# Fitting a minibinder to MoaD

Our target is MoaD from Glycomyces, the small sulfur-carrying subunit of molybdopterin synthase.

Here is the target sequence: MSTDVKIPAALASECGGARHLTVDLDEHATLADLLDAVAAAHPRLGRRLRDESGRLRRFVNVYIGDEESRRLQGLDTPLDGREIQILPSIAGG

And here is the starting design, a 67-residue minibinder: SIEKELLKMKDKMRELKEKGESIEKAWEEFARFMRKNVKDEDKLSPESTKIIAEMWDLAPEFEDRQQ

Structure prediction before any mutation:
């Protein structure tokens, strides 16, 4: 499964200037698996997205298509090939 | 305009940081604005993109390593 990740312009420097990353994942991958792969390839970007406990940082949100991951199953949300976007978070909405 | 609103939010956030005050509310305003008004960052002016980058640099790393 090939998943596209749209990177905010502000964070592109953390992944070599890329505005989009393509991540190949198993058909059963979760958002956590995607973020693990991103952090493995781009450690600086990974540190901007999650804390040392593996949680998304409070000020960061990840969208799967048009849906906030926090309103789904969070990091356990299964991926289905929709585009992933990284955006600033609104706590509680 | 988007650029004008972003500049206001950045200036407010920078001022709070210089005073040693929390920027959490200012960040929430930025996040709400981005979600509501910015669907495609690639269509923003270079100035707006620069302002957004500066705001991300101000983001607190509240769970960053304890000293």
């Amino acid at each position: 499964m090939s998943t596209d990740v749209k990177i905010p312009a502000a964070l592109a420097s953390e992944c070599g200037g890329a505005r989009h990353l393509t991540v190949d994942l198993d058909e059963h991958a979760t958002l956590a698996d995607l973020l693990d792969a991103v952090a493995a390839a781009h450690p600086r970007l990974g540190r901007r997205l999650r804390d040392e406990s593996g949680r998304l940082r409070r000020f960061v949100n990840v969208y799967i298509g048009d849906e906030e991951s926090r309103r789904l199953q969070g990091l356990d949300t299964p991926l289905d090939g929709r585009e992933i976007q990284i955006l600033p978070s609104i706590a509680g909405g | 305009s988007i650029e004008k609103e972003l500049l206001k939010m950045k200036d407010k956030m920078r001022e709070l940081k210089e005073k040693g005050e929390s920027i959490e509310k200012a960040w929430e305003e930025f996040a709400r604005f981005m979600r509501k008004n910015v669907k495609d960052e690639d269509k923003l002016s270079p100035e707006s993109t620069k302002i957004i980058a500066e705001m991300w640099d101000l983001a607190p790393e509240f769970e960053d390593r304890q000293q």

The site on the target offers nonpolar surface at Ala9, Ala10 and Leu11, around Phe59 and Val60, and along Leu87, Pro88 and Ile90. It also carries polar groups at Asn61 and Tyr63, and positive charge at Arg19, Arg48, Arg57 and Arg58.

Nothing here is measured: the structures are computed, and every binding outcome is inferred from them. Each variant makes one edit to the best binder so far, which we call the reference.

## The target's alanine patch and nearby loops

We begin with valine in place of Thr49, in the binder's third helix. The starting design has no reliably modelled position on the target, so we can assign the threonine no contacts. With this edit, the reference is predicted to be far outperformed. Val49 rests against target Ala9, and exchanging a hydroxyl for a methyl plausibly suits that small nonpolar surface. We keep the valine.

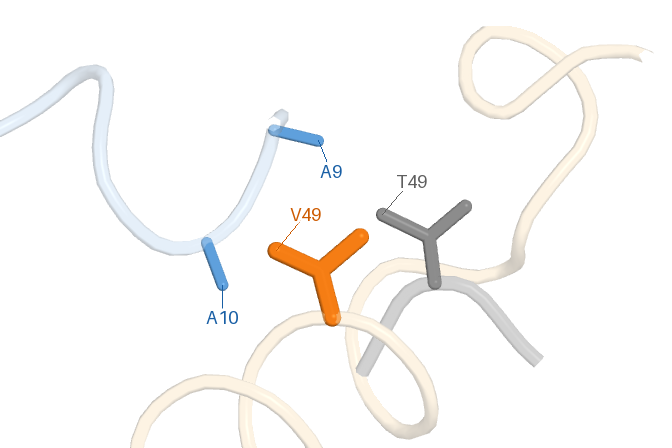
Valine (orange) in place of Thr49 (gray), with target Ala9 and Ala10 in blue. These views use one predicted model apiece and draw its polar contacts as dashes; the text counts only contacts that most of the models share.

Next comes serine in place of Ala31, a second-helix residue lying against target Pro88 and Ile90. The predicted consequence is greatly weakened binding. Serine keeps both neighbours and hydrogen-bonds to the backbone of target Ser89, while binder Arg35 reaches target Tyr63. These added contacts don't explain the loss. Alanine stays.

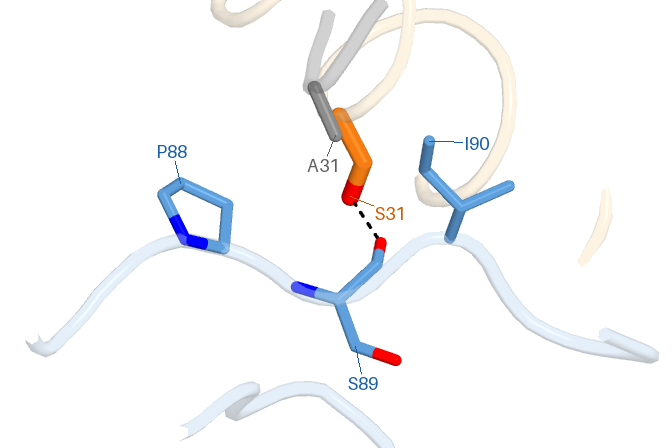
Serine in place of Ala31, with target Pro88, Ser89 and Ile90.

Now take proline in place of Phe62, which touches target Phe59 from the third helix. Carrying this edit, the binder is predicted to bind far worse than the reference. Proline finds no lasting contact, and binder Trp56 also loses target Phe59. Removing an aromatic ring probably hurts, and proline, lacking a backbone amide hydrogen, may disturb the helix too.

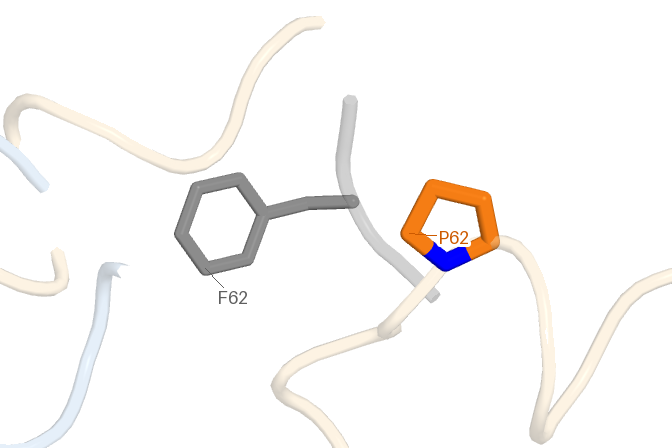
Proline in place of Phe62, with the old binder overlaid on the new pose.

What about tryptophan in place of Ile52, which meets target Ala10 from the same helix? We would expect this variant to bind much more weakly than the reference. It no longer settles convincingly on the target, which suggests too little room for so large a ring.

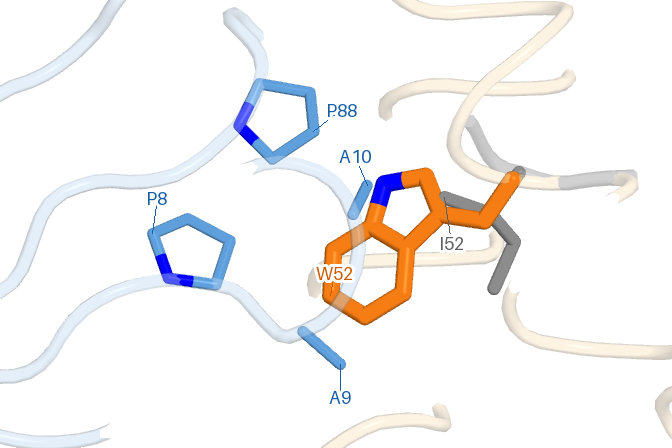
Tryptophan in place of Ile52, with target Pro8, Ala9, Ala10 and Pro88.

## Around the target's Pro88 and Ile90

In the second helix, we try leucine in place of Glu28, which touches target Ile90 and hydrogen-bonds to the backbone of target Ala91. If this edit goes ahead, the reference is predicted to remain the better binder. Leucine touches both residues but loses the hydrogen bond. Binder Arg32 also lets go of target Ile90, and binder Arg35 of target Asn61 and Leu87, so the cost may be partly indirect.

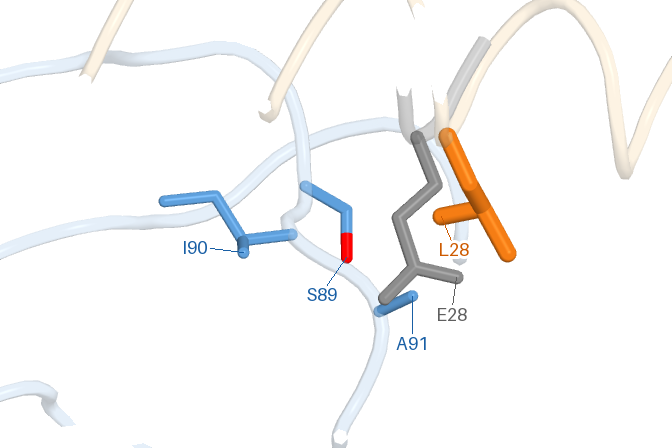
Leucine in place of Glu28, with target Ser89, Ile90 and Ala91.

Consider phenylalanine in place of Trp56. This third-helix tryptophan nestles among target Leu11, Phe59, Val60, Leu87 and Pro88, and its backbone hydrogen-bonds to target Arg48. The computed consequence is a large loss of binding, with no dependable placement on the target. Presumably the smaller ring cannot span that broad hydrophobic patch.

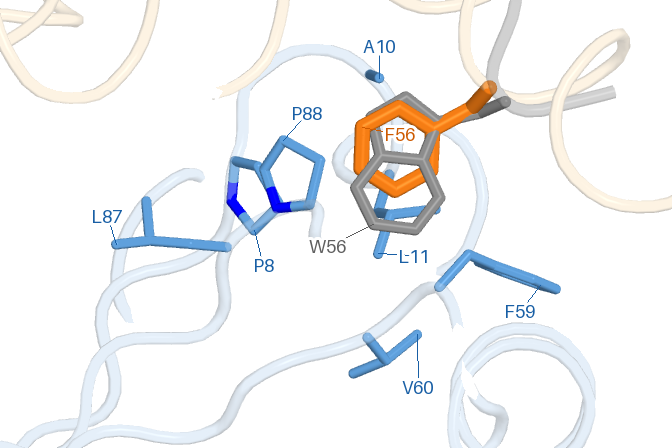
Phenylalanine in place of Trp56, with target residues including Leu11, Phe59, Val60, Leu87 and Pro88.

Now we put aspartate in place of Glu28, shortening the side chain that reaches target Ile90 and Ala91. With this edit, the modelled binder binds far worse than the reference. Aspartate keeps the hydrogen bond to target Ala91 but leaves Ile90, and binder Arg35 loses its hold on target Asn61, Leu87 and Pro88. Keeping the charge is evidently insufficient; as with leucine, the disturbed arginine may be responsible.

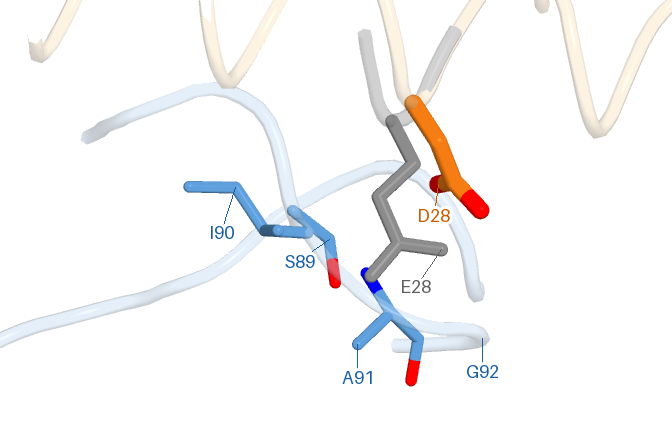
Aspartate in place of Glu28, with target Ser89, Ile90, Ala91 and Gly92.

## The target's Phe59 loop and its tail

Near the end of the third helix, we try glutamine in place of Glu63, which lies against target Arg58. We would expect this variant to bind much more tightly than the reference. Glutamine itself has no persistent partner, while binder Glu61 gains contact with target Phe59 and binder Trp56 loses it. The helix may be settling differently, but these contacts don't readily explain so large a gain. We carry Gln63 forward.

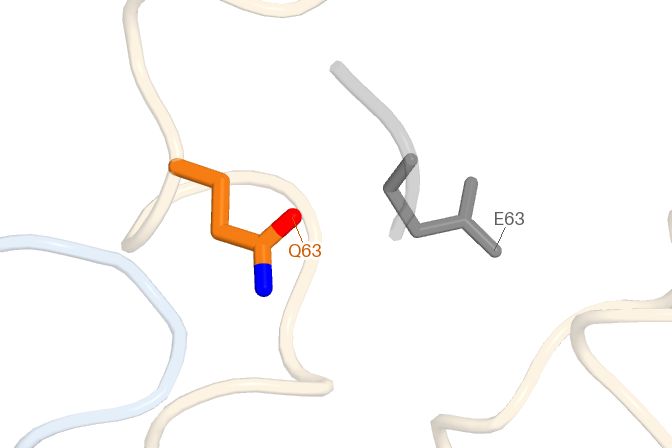
Glutamine in place of Glu63, with the old binder overlaid on the new pose.

Next is tyrosine in place of Glu28, which in this reference touches only target Ile90. If we make the edit, the reference is predicted to be roughly matched. Tyrosine lies along target Ser89, Ile90 and Ala91. Binder Arg35 keeps its contacts this time, which may be why the ring is tolerated. Without a clear gain, glutamate stays.

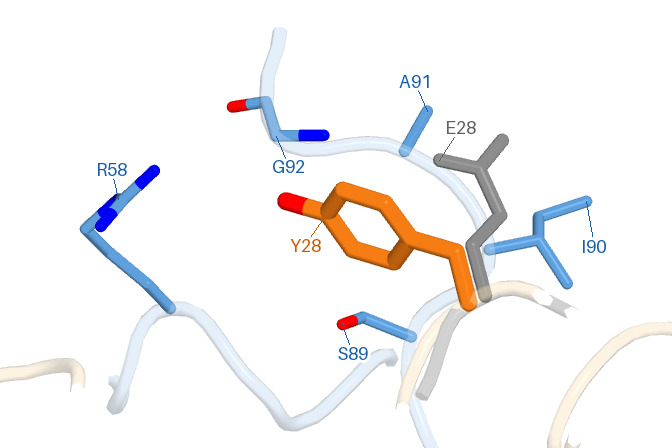
Tyrosine in place of Glu28, with target Arg58, Ser89, Ile90, Ala91 and Gly92.

Take aspartate in place of Glu61. This third-helix glutamate touches target Arg58 and Phe59, hydrogen-bonds to the backbone of that arginine, and bonds through its own backbone to target Arg57. The predicted result is weakened binding. Aspartate forms a salt bridge with target Arg57 but gives up Arg58 and Phe59. Reach seems to be worth more here than the new charge pair, and we retain glutamate.

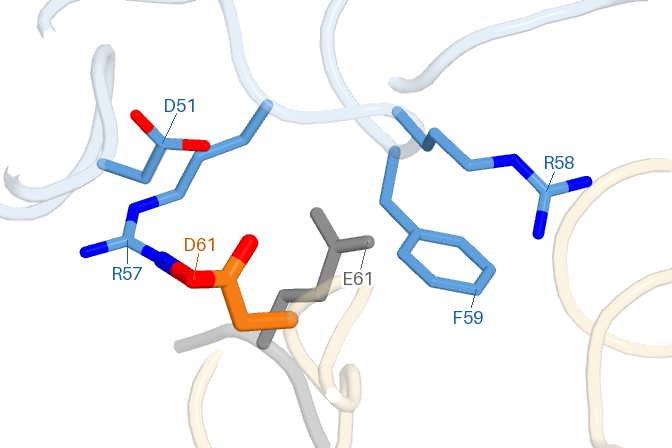
Aspartate in place of Glu61, with target Asp51, Arg57, Arg58 and Phe59.

## The target's arginines and strands

Now for leucine in place of Pro60, which touches target Phe59 from the third helix. Carrying leucine, the binder is predicted to bind better than the reference. Leu60 leans on target Arg48 and Arg57, while binder Ile23 picks up target Phe59 and binder Gln63 reaches target Arg57. Removing proline may regularize the helix and let this position reach the arginines. This variant becomes our reference.

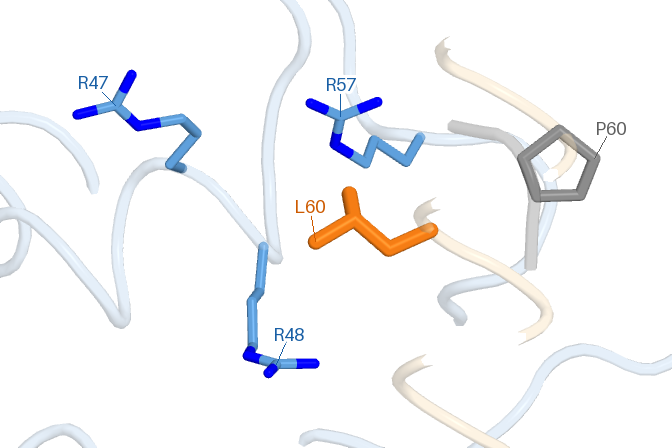
Leucine in place of Pro60, with the old binder overlaid on the new pose, beside target Arg47, Arg48 and Arg57.

On the second helix, we try leucine in place of Arg35. The arginine lies across target Leu87 and Ile90 and hydrogen-bonds to target Asn61 and the backbone of target Pro88. We would expect this variant to bind far more weakly than the reference. Leucine retains only target Ile90, probably because it has neither the length nor the side-chain donors for the rest.

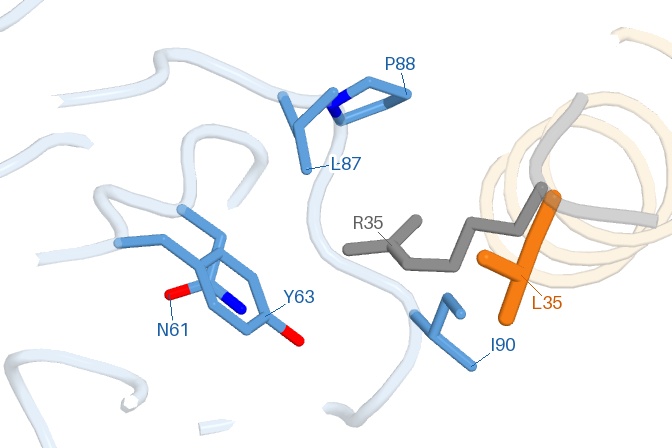
Leucine in place of Arg35, with target Asn61, Tyr63, Leu87, Pro88 and Ile90.

Suppose we put aspartate in place of Leu60, against target Arg48 and Arg57. The prediction is that the reference will be about equalled. Aspartate makes salt bridges with both. An arginine offers a hydrocarbon stem and a charged tip, so either kind of partner can apparently serve. We stay with leucine.

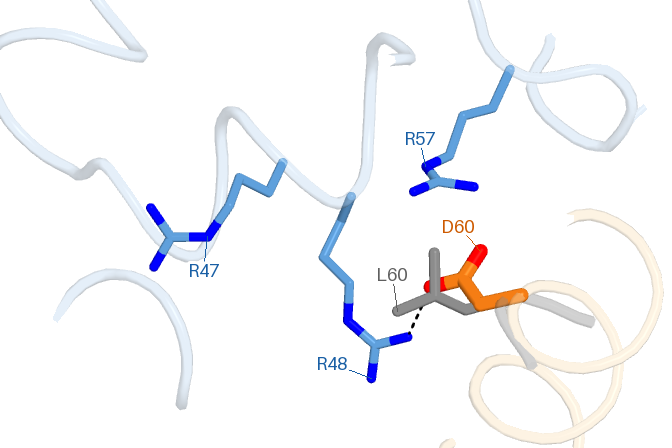
Aspartate in place of Leu60, with target Arg47, Arg48 and Arg57.

Glutamate in place of Gln63 reverses an earlier edit, at a residue now touching target Arg57 and Phe59. The computed consequence is essentially preserved binding. Glutamate keeps both contacts and forms a salt bridge with the arginine, but approaches the like charge of target Asp51, and those effects may cancel. Glutamine stays, though its earlier advantage seems to depend on the surrounding helix.

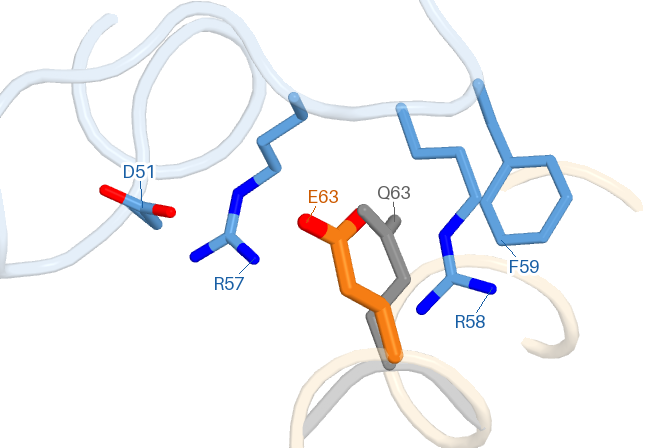
Glutamate in place of Gln63, with target Asp51, Arg57, Arg58 and Phe59.

We also try serine in place of Ala31 on this reference, where the alanine still meets target Pro88 and Ile90. Carrying serine, the binder is predicted to bind much like the reference. The hydrogen bond to the backbone of target Ser89 returns, as does the one from binder Arg35 to target Tyr63, while serine loses target Ile90. The contacts don't tell us why the earlier penalty disappears. We keep alanine.

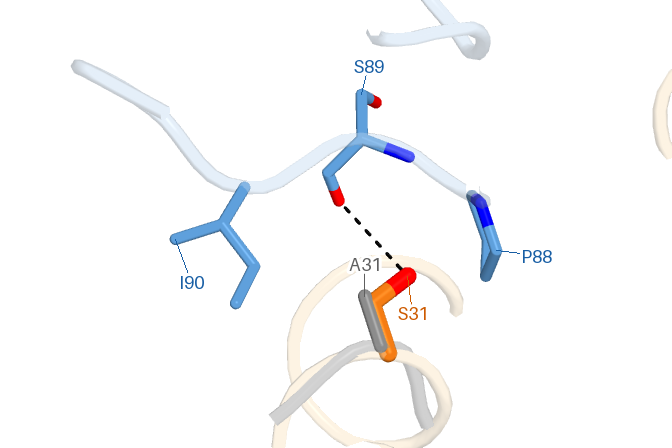
Serine in place of Ala31, with target Pro88, Ser89 and Ile90.

Now consider tyrosine in place of Arg35, the residue linking target Asn61, Leu87, Pro88 and Ile90. We would expect much weaker binding than with the reference. Like leucine, tyrosine holds only target Ile90. A rigid ring with a hydroxyl apparently cannot reproduce arginine's flexible reach and hydrogen bonding.

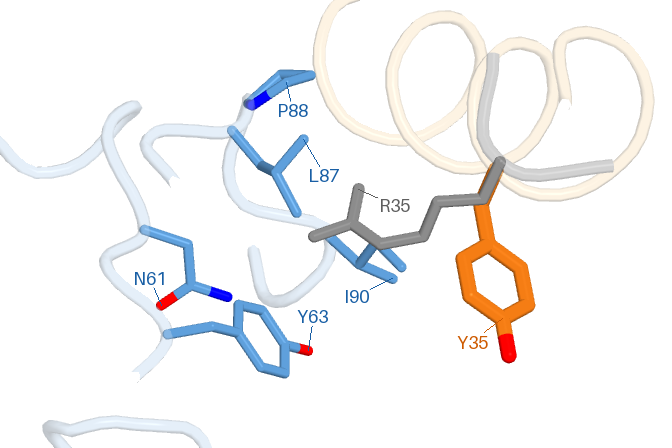
Tyrosine in place of Arg35, with target Asn61, Tyr63, Leu87, Pro88 and Ile90.

## The whole interface

Our best design carries Val49, Leu60 and Gln63, and is predicted to bind far better than the start, with a confidently modelled interface.

Here is its sequence: SIEKELLKMKDKMRELKEKGESIEKAWEEFARFMRKNVKDEDKLSPESVKIIAEMWDLALEFQDRQQ

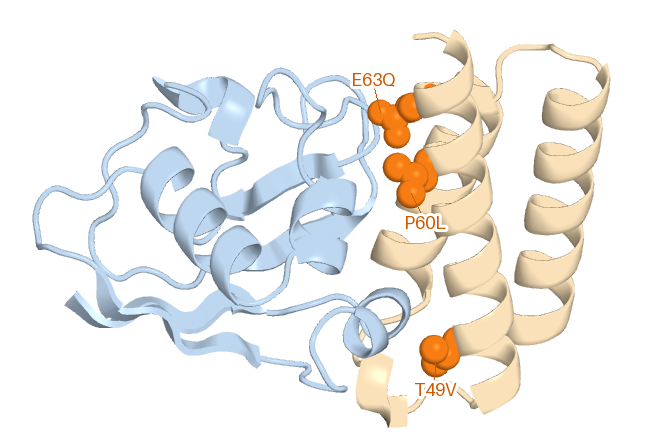
The final complex, with the target pale blue, the binder pale orange and the side chains that differ from the start as orange spheres.

So what does this target want? The predictions favor tryptophan at binder position 56, spanning the hydrophobic patch, and arginine at 35, bonding to target Asn61 and the backbone of target Pro88. Opposite the target's alanines, they favor modest nonpolar side chains, Val49 and Ile52. Target Phe59 is surrounded by binder residues including Phe62 and the untested Ile23 and Trp27.

Near the target's arginines, the predictions favor leucine or aspartate at binder position 60, and glutamate's length at 61. Glutamine at 63 and alanine at 31 are the safer choices, though their advantage depends on context. Position 28 accepts glutamate or tyrosine, both of which leave binder Arg35 engaged.

What the predictions advise us to avoid in the binder is proline at 60 or 62, a bulky ring at 52, a smaller ring at 56, and edits that replace or dislodge Arg35.